# Designing a nanobody against a DUF6673 family protein

The target is a DUF6673 family protein from Faecalitalea cylindroides.

Target sequence: MKTKINGKNISFNMYDMKDAKKYEDALKVLSEEEQAIQSSVAKMEDEEISMFVFLEKQINMIKKFFISTTGVDVIGDCTDLLAAREMYDQLLKAIKSDQKKIAPFSTKRIH

Starting nanobody, numbered sequentially along the chain: QVQLVESGGGLVQPGRSLRLSCAASGYPVIFFDTAWYRQAPGKQRELVASITFSGGINYADSVKGRFTISRDNGKNTVYLQMNSLKPEDTAVYYCNVFKPRYWGQGTQVTVSS

Predicted starting complex, target first:
Amino acid sequence: MKTKINGKNISFNMYDMKDAKKYEDALKVLSEEEQAIQSSVAKMEDEEISMFVFLEKQINMIKKFFISTTGVDVIGDCTDLLAAREMYDQLLKAIKSDQKKIAPFSTKRIH
Amino acid sequence: QVQLVESGGGLVQPGRSLRLSCAASGYPVIFFDTAWYRQAPGKQRELVASITFSGGINYADSVKGRFTISRDNGKNTVYLQMNSLKPEDTAVYYCNVFKPRYWGQGTQVTVSS
């Protein structure tokens, strides 16, 4: 798959074992970091982390995901968590679109 | 801490639709693993739908094709769109944030013929 996100050219092939491994490993790291951030949020009213630290951690987590999967720092100097999340969603949508091209079948409707 | 408030429940006829909302206060839930559960009278609470931070979505077999979980980043809210409602969907619906666990108080959905 080739696409452009935040003005940067991205290539990723889910059917290349090296890329598939990068993706799987990046998802594990993302999940672990997200869980750690969630635990910190539970303690924010007890002053463990601030909203600024929360936003910074979330944006950095997404940045690491892009670097680990694509080799490109797509986030760059973005400081807006919602914008960073939309870029992440664009990447996932592009990867899922590639999977449909190789294993095309309609999802069965279940009544 | 994060507080979760469910809304959008009600009494509807079979075949109709409802949209449940789970609004969070405190931190944005759009970045947490979130799920909808339901509990009918005399039954155990069951998972209905989940959405992970990474965008992974899972549904119980009994609701696949009829229910859709979604997230609105700008409104700090997770939704459950329930189409083609059946009497067996009658339950109290709870939203849940997975880690750490937060539960809402629940919203009643009643589907009566």

Every structure and every effect on binding described here comes from computation, not from experiment.

## Trial 1: phenylalanine 31 to leucine, serine 54 to tyrosine

How does the nanobody fare with a smaller side chain in CDR1 and a larger one in CDR2?

Prediction: The modelled interaction gets weaker. Neither version settles reliably on the target, so contacts cannot explain the difference. The starting design remains the baseline, the best design so far.

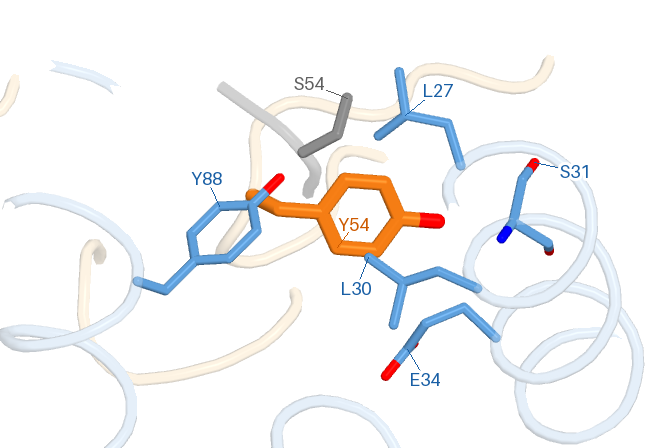
Serine 54 to tyrosine near target Leu30, Glu34 and Tyr88, with the old side chain gray, the new one orange and target residues blue. Each close-up shows one of several predicted models, with close polar atoms joined by dashes; the text goes by what most predictions agree on, which may be fewer bonds.

## Trial 2: tyrosine 27 to lysine, aspartate 33 to asparagine

What happens when CDR1 gains a positive charge and sheds a negative one?

Prediction: A large gain, and both mutations enter the baseline. The nanobody now has a well-defined position. Its Lys27 hydrogen-bonds to the target's Ile49 backbone and lies against Ile49, Met51 and Phe54, while its Asn33 backbone bonds to target Glu34. Removing an acid beside Glu34 may relieve repulsion, though the mutations' shares cannot be separated.

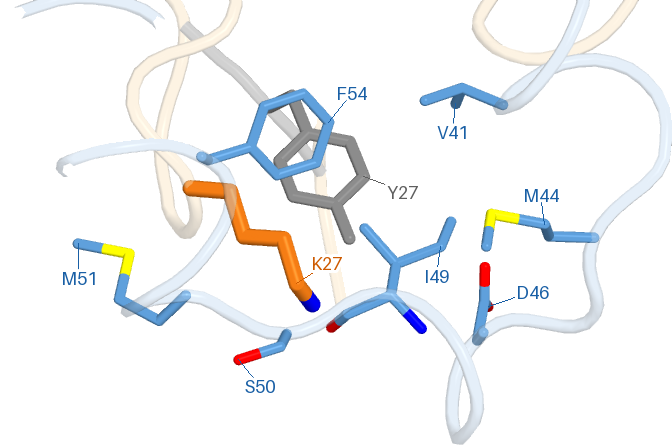
Tyrosine 27 to lysine with target Ile49, Met51 and Phe54.

## Trial 3: glycine 55 to threonine, phenylalanine 98 to asparagine

What do polar replacements in CDR2 and CDR3 do?

Prediction: They greatly impair binding in the model, leaving no reliable pose. Gly55 only grazed target Arg85, but Phe98 covered target Ile37, Gln38, Val41 and Phe54. Asparagine is probably too small and polar for that largely hydrophobic patch. The baseline stands.

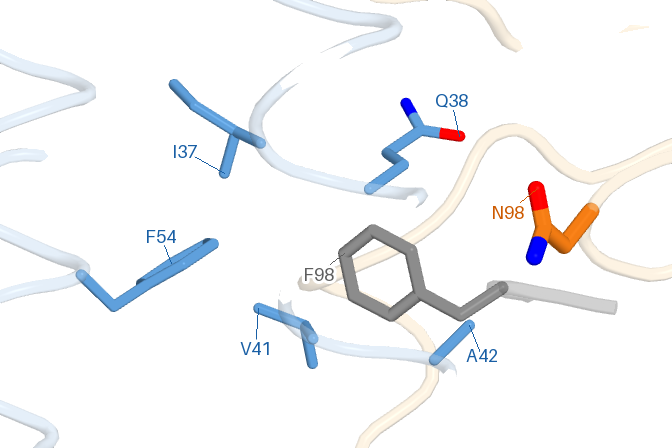
Phenylalanine 98 to asparagine with target Ile37, Gln38, Val41 and Phe54.

## Trial 4: lysine 27 to tyrosine, phenylalanine 31 to leucine

How does CDR1 respond to regaining one aromatic ring and giving up another?

Prediction: A loss, so the baseline is unchanged. Leu31 still meets target Leu81, Leu82 and Arg85, but Tyr27 finds no lasting partner to replace lysine's contacts. The nanobody shifts: its Ile30 reaches target Arg85, while its Pro28 leaves target Met51 and Leu81.

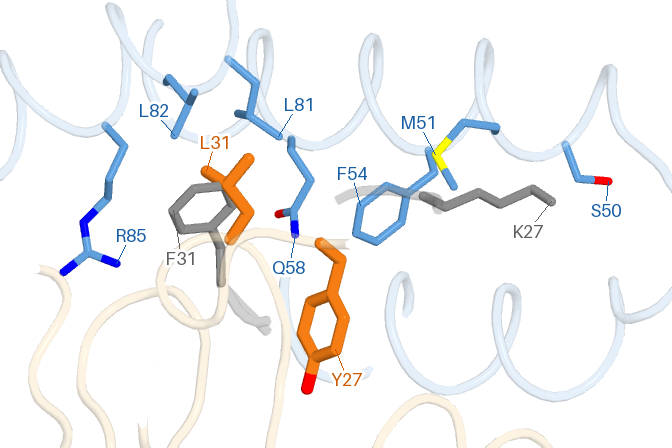
Lysine 27 to tyrosine and phenylalanine 31 to leucine with target Met51, Phe54, Leu81 and Arg85.

## Trial 5: serine 54 to alanine, tyrosine 102 to glutamate

What follows from trimming CDR2 and adding an acid to CDR3?

Prediction: The nanobody is far less likely to bind, by the model, and its placement becomes uncertain. Ser54 bonded to target Tyr88 through its backbone, which alanine could also do. Tyr102 just brushed target Val41 and Ile49; a glutamate there might be repelled by nearby target Asp46. Neither mutation is kept.

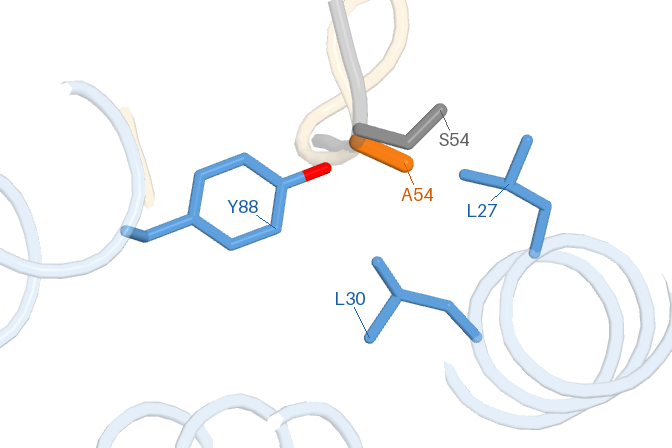
Serine 54 to alanine, overlaid on the earlier pose, with target Leu27, Leu30 and Tyr88.

## Trial 6: serine 54 to leucine, phenylalanine 98 to asparagine

What if CDR2 becomes more hydrophobic and CDR3 less so?

Prediction: The modelled interaction gets much weaker, and the pair is dropped. In a shifted pose, Leu54 nestles against target Leu30, Glu34, Met61, Ile62 and Tyr88. Yet Asn98 hardly reaches target Gln38 and Val41, and Lys27 lets go of target Ile49 and Phe54. New packing in one place can accompany losses elsewhere.

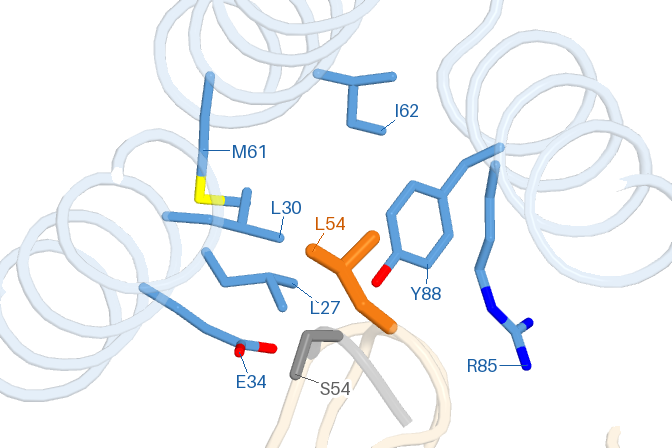
Serine 54 to leucine with target Leu30, Glu34, Met61, Ile62 and Tyr88.

## Trial 7: phenylalanine 32 to tyrosine, threonine 52 to tyrosine

How do new tyrosines in CDR1 and CDR2 fare?

Prediction: A large loss, with no dependable pose, so the baseline holds. Phe32 rested on target Ile37, Phe54 and Gln58, where an added hydroxyl may not fit. Thr52 skimmed target Glu34, and a ring could crowd that spot.

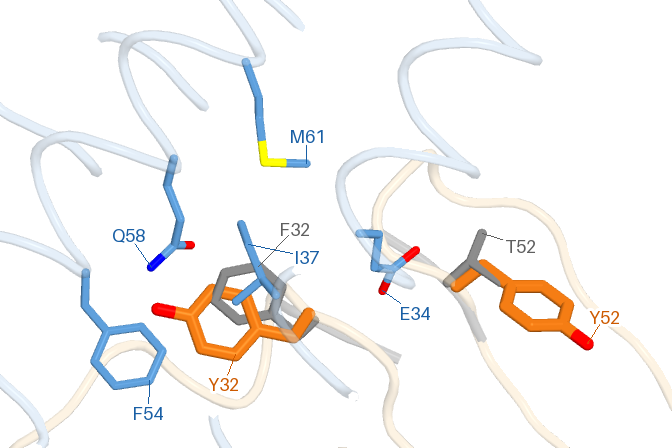
Phenylalanine 32 to tyrosine and threonine 52 to tyrosine, overlaid on the earlier pose, with target Glu34, Ile37, Phe54 and Gln58.

## Trial 8: asparagine 33 to arginine, arginine 101 to lysine

What comes of adding a basic residue to CDR1 and exchanging one in CDR3?

Prediction: Binding is predicted to suffer badly, and both are discarded. No clear pose emerges. Arg101 had packed against target Val41 and Ile49, bonded to the Met44 and Glu45 backbone, and formed a salt bridge with Asp46. Lysine preserves the charge, whereas Arg33 adds considerable bulk beside target Glu34, perhaps too much.

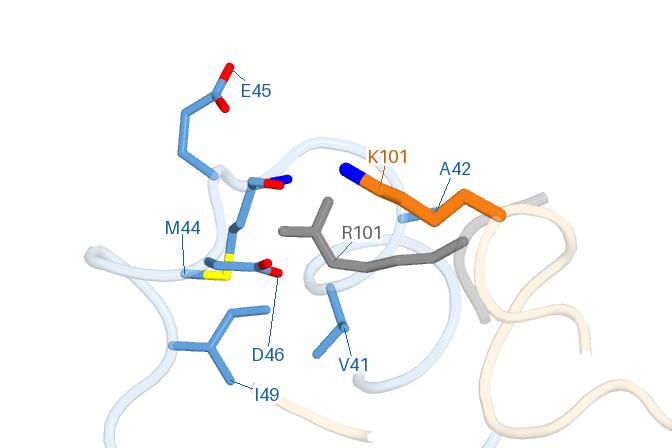
Arginine 101 to lysine, overlaid on the earlier pose, with target Val41, Met44, Glu45 and Asp46.

## Trial 9: serine 54 to arginine, tyrosine 102 to histidine

What is the effect of arginine in CDR2 with histidine in CDR3?

Prediction: The modelled interaction weakens sharply, and the baseline stays. The nanobody has no settled position. A long, charged side chain may suit the hydrophobic surroundings of target Tyr88 poorly, though His102 could also contribute.

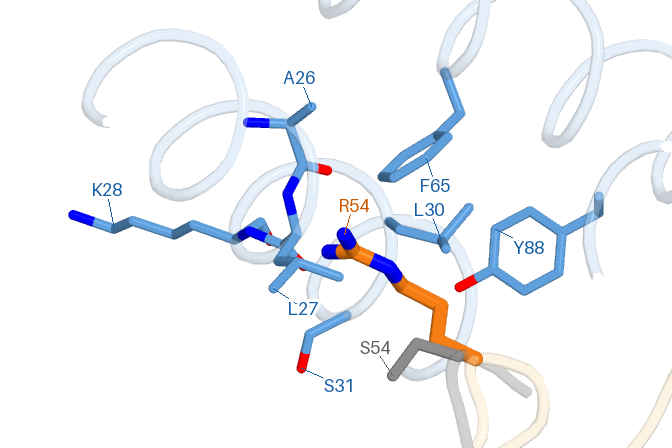
Serine 54 to arginine, overlaid on the earlier pose, with target Leu27, Leu30, Phe65 and Tyr88.

## Trial 10: lysine 27 to valine, threonine 52 to lysine

What if a lysine leaves CDR1 and another appears in CDR2?

Prediction: A large loss, and neither is retained. The pose becomes unreliable. Valine's side chain cannot hydrogen-bond to the target's Ile49 backbone, and any attraction between Lys52 and target Glu34 apparently fails to compensate.

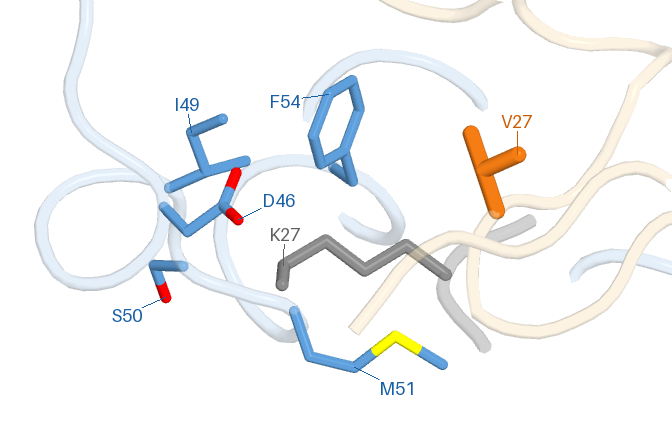
Lysine 27 to valine, overlaid on the earlier pose, with target Ile49, Met51 and Phe54.

## Trial 11: lysine 27 to asparagine, phenylalanine 98 to serine

How do short polar residues perform in CDR1 and CDR3?

Prediction: Binding becomes far less likely, by the model, with no trustworthy pose. Asparagine may lack lysine's reach to the target's Ile49 backbone, and serine offers little to cover target Ile37 and Val41. The baseline is unchanged.

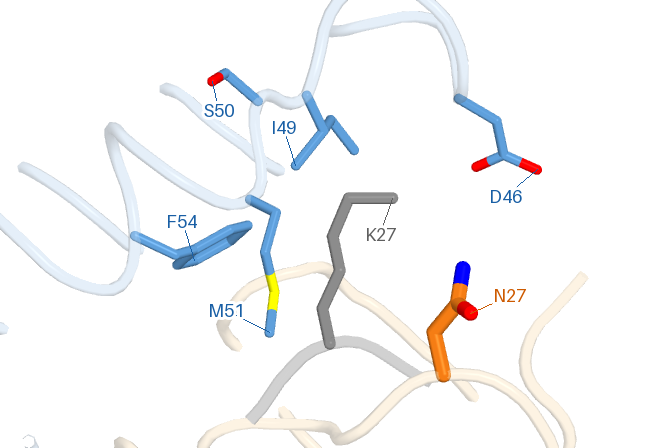
Lysine 27 to asparagine, overlaid on the earlier pose, with target Asp46, Ile49 and Phe54.

## Trial 12: phenylalanine 32 to lysine, phenylalanine 53 to isoleucine

What happens when CDR1 and CDR2 each lose a ring?

Prediction: The pair is predicted to impair binding severely and is set aside. No stable placement is found. Phe53 lay among target Leu30, Glu34, Gln58, Met61 and Ile62, a space isoleucine may fill poorly. Lys32, meanwhile, would bring charge to hydrophobic target Ile37 and Phe54.

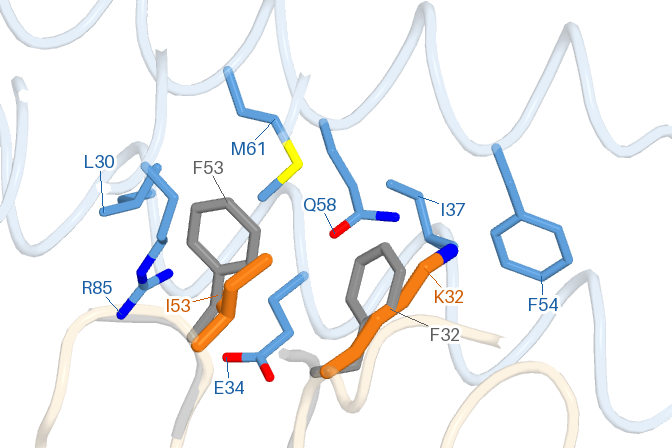
Phenylalanine 53 to isoleucine and phenylalanine 32 to lysine, overlaid on the earlier pose, with target Leu30, Ile37, Phe54 and Met61.

## Trial 13: lysine 27 to tyrosine, arginine 101 to lysine

How does the original CDR1 tyrosine combine with lysine in CDR3?

Prediction: The modelled interaction gets much weaker, so the baseline holds. Lys101 keeps the salt bridge to target Asp46 and the bond to the Met44 backbone. Tyr27 touches only target Met51, and as in trial 4, the nanobody's Pro28 and Phe32 lose packing. That recurrence casts suspicion on the tyrosine.

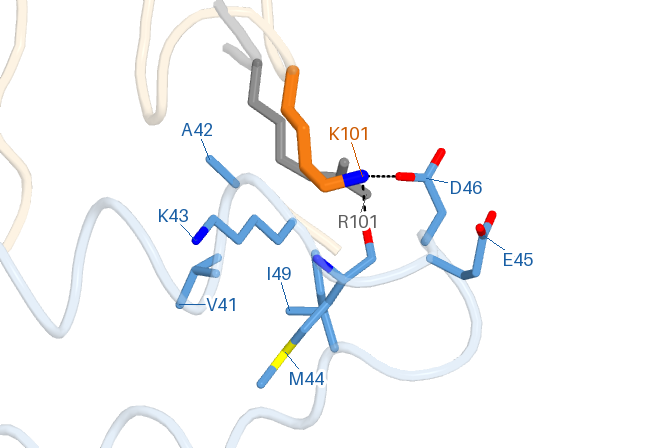
Arginine 101 to lysine with target Ala42, Met44, Asp46 and Ile49.

## Trial 14: proline 28 to tyrosine, arginine 101 to histidine

What do new aromatic rings in CDR1 and CDR3 bring?

Prediction: A large loss, without a credible pose; neither is adopted. Pro28 sat against target Met51 and Leu81, and its rigidity may shape CDR1. Histidine, short and mostly uncharged, probably cannot reproduce arginine's bonds to the target loop around Met44.

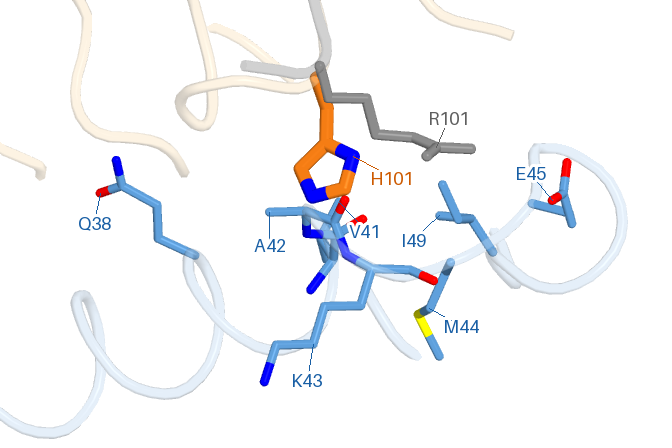
Arginine 101 to histidine, overlaid on the earlier pose, with target Val41, Met44, Glu45 and Ile49.

## Trial 15: phenylalanine 31 to serine, arginine 101 to tryptophan

What if aromatic bulk moves from CDR1 to CDR3?

Prediction: The nanobody is much less likely to bind, by the model, and the baseline stays. Ser31 trades packing on target Leu81, Leu82 and Arg85 for a bond from its backbone to Arg85. In the shifted pose, Trp101 rests on target Ser50 and Met51 without arginine's polar contacts, and Lys27 loses target Ile49 and Phe54.

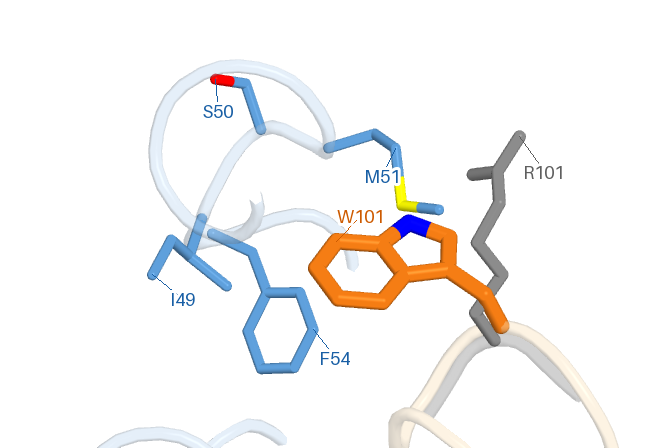
Arginine 101 to tryptophan with target Ile49, Ser50, Met51 and Phe54, the old binder overlaid on the new pose.

## Trial 16: proline 28 to leucine, phenylalanine 32 to leucine

How does CDR1 do with leucine at both positions?

Prediction: Binding is predicted to be much poorer, and both are dropped. Leu28 makes no persistent contact, and Leu32 touches target Glu34 and Gln58 but misses Ile37 and Phe54. Shape seems to matter here as well as hydrophobicity.

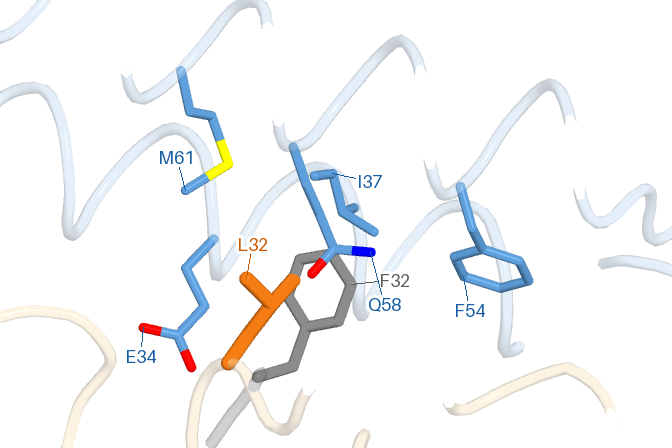
Phenylalanine 32 to leucine with target Glu34, Ile37, Phe54 and Gln58.

## Trial 17: phenylalanine 31 to aspartate, glycine 55 to glutamine

What results from an acid in CDR1 and an amide in CDR2?

Prediction: A large loss that leaves the pose undefined and the baseline in place. Aspartate could pair with target Arg85, but would give up the ring's packing on Leu81 and Leu82. Replacing glycine may also strain CDR2.

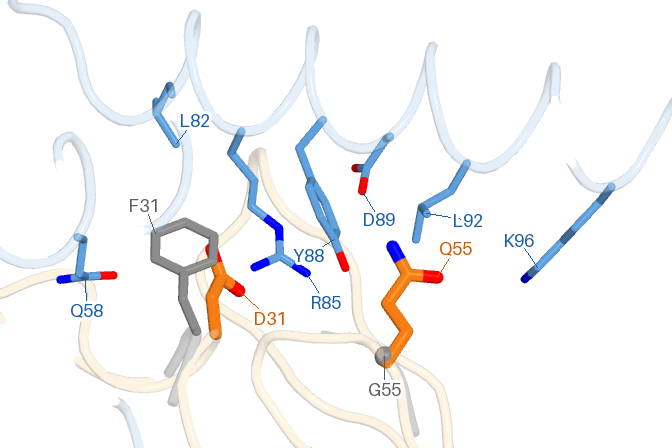
Phenylalanine 31 to aspartate and glycine 55 to glutamine, overlaid on the earlier pose, with target Leu82, Arg85 and Asp89.

## Trial 18: threonine 52 to serine, serine 54 to alanine

What does shrinking these CDR2 side chains do?

Prediction: The modelled interaction gets stronger, and both mutations join the baseline. Ser52 still grazes target Glu34, and Ala54 keeps the bond from its backbone to target Tyr88, so local contacts do not explain the gain. Farther away, the nanobody's Tyr102 gains a hydrogen bond to target Asp46. With alanine tolerated here, Glu102 looks the likelier problem in trial 5.

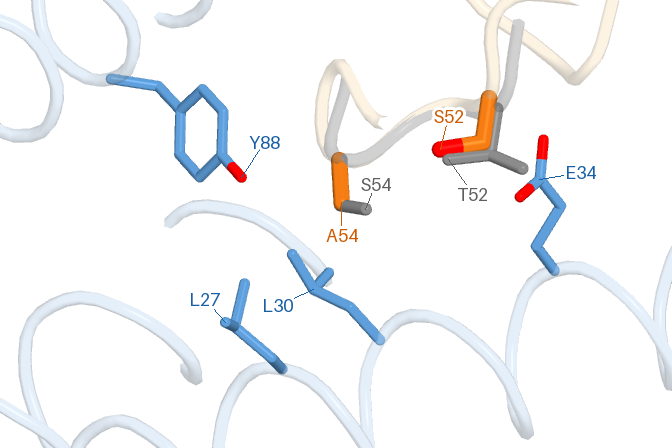
Threonine 52 to serine and serine 54 to alanine with target Leu30, Glu34 and Tyr88.

## Trial 19: proline 100 to asparagine, arginine 101 to lysine

How do these neighbouring CDR3 mutations play out?

Prediction: They improve binding in the model and are carried forward. Pro100 brushed target Ala42, while Asn100 has no steady partner. Lys101 keeps packing on target Val41 and bonding to the Met44 backbone, but loses the Val41 backbone bond and the Asp46 salt bridge. Tyr102 now also packs against Asp46. Removing proline may let the loop settle differently, but the contacts give no clear explanation.

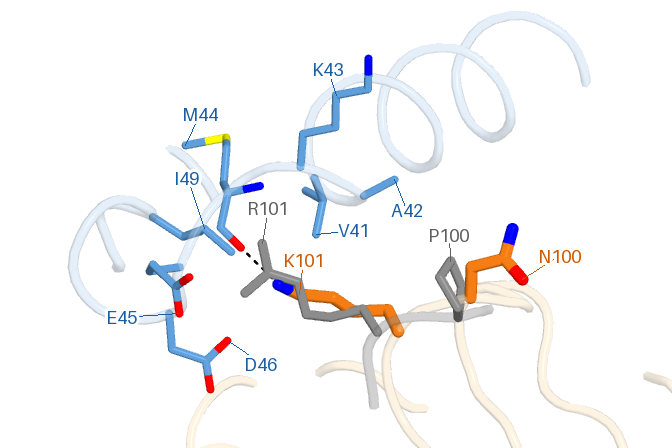
Proline 100 to asparagine and arginine 101 to lysine with target Val41, Ala42, Met44 and Asp46.

## What this target wants from a binder

The best design combines the mutations of trials 2, 18 and 19. It has a confidently modelled interface and is predicted to bind far better than the start.

Final nanobody: QVQLVESGGGLVQPGRSLRLSCAASGKPVIFFNTAWYRQAPGKQRELVASISFAGGINYADSVKGRFTISRDNGKNTVYLQMNSLKPEDTAVYYCNVFKNKYWGQGTQVTVSS

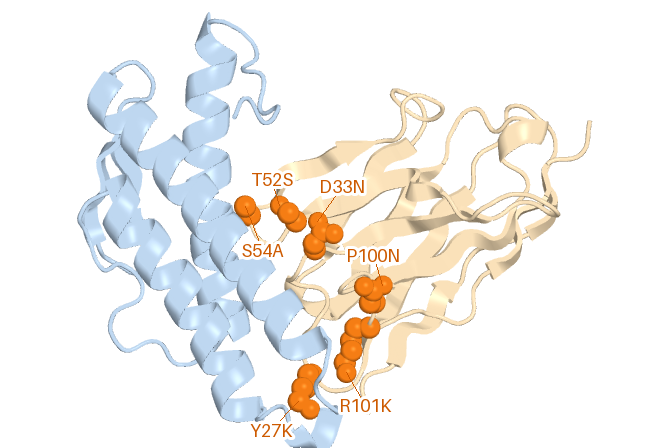
The final complex, with the target pale blue, the nanobody pale orange and side chains that differ from the start as orange spheres.

Because mutations came in pairs, each position's preference is an inference. The predictions favor phenylalanines against the target's helices: the binder's Phe31 on Leu81 and Arg85, Phe32 on Ile37 and Phe54, Phe53 among Leu30, Met61 and Ile62, and Phe98 on Gln38 and Val41. The binder's Pro28 adds packing on target Met51, Phe54, Leu55 and Leu81.

Along the target stretch from Met44 to Ile49, they favor long, basic hydrogen-bond donors. The binder's Lys27 reaches the Asp46 and Ile49 backbone, lysine or arginine at 101 reaches the Met44 backbone, and Tyr102 engages Asp46. Near target Glu34 and Tyr88, they favor compact, neutral residues: Asn33, Ser52 and Ala54. In the framework, Asn73 bonds to target Glu86 and Asp89, while Arg71 sits close to the like-charged target Arg85; neither position was varied.

The predictions disfavor replacing those phenylalanines, Lys27, Pro28 or Gly55, adding bulk at binder positions 33, 52 or 54, and placing a ring at 101 or an acid at 102.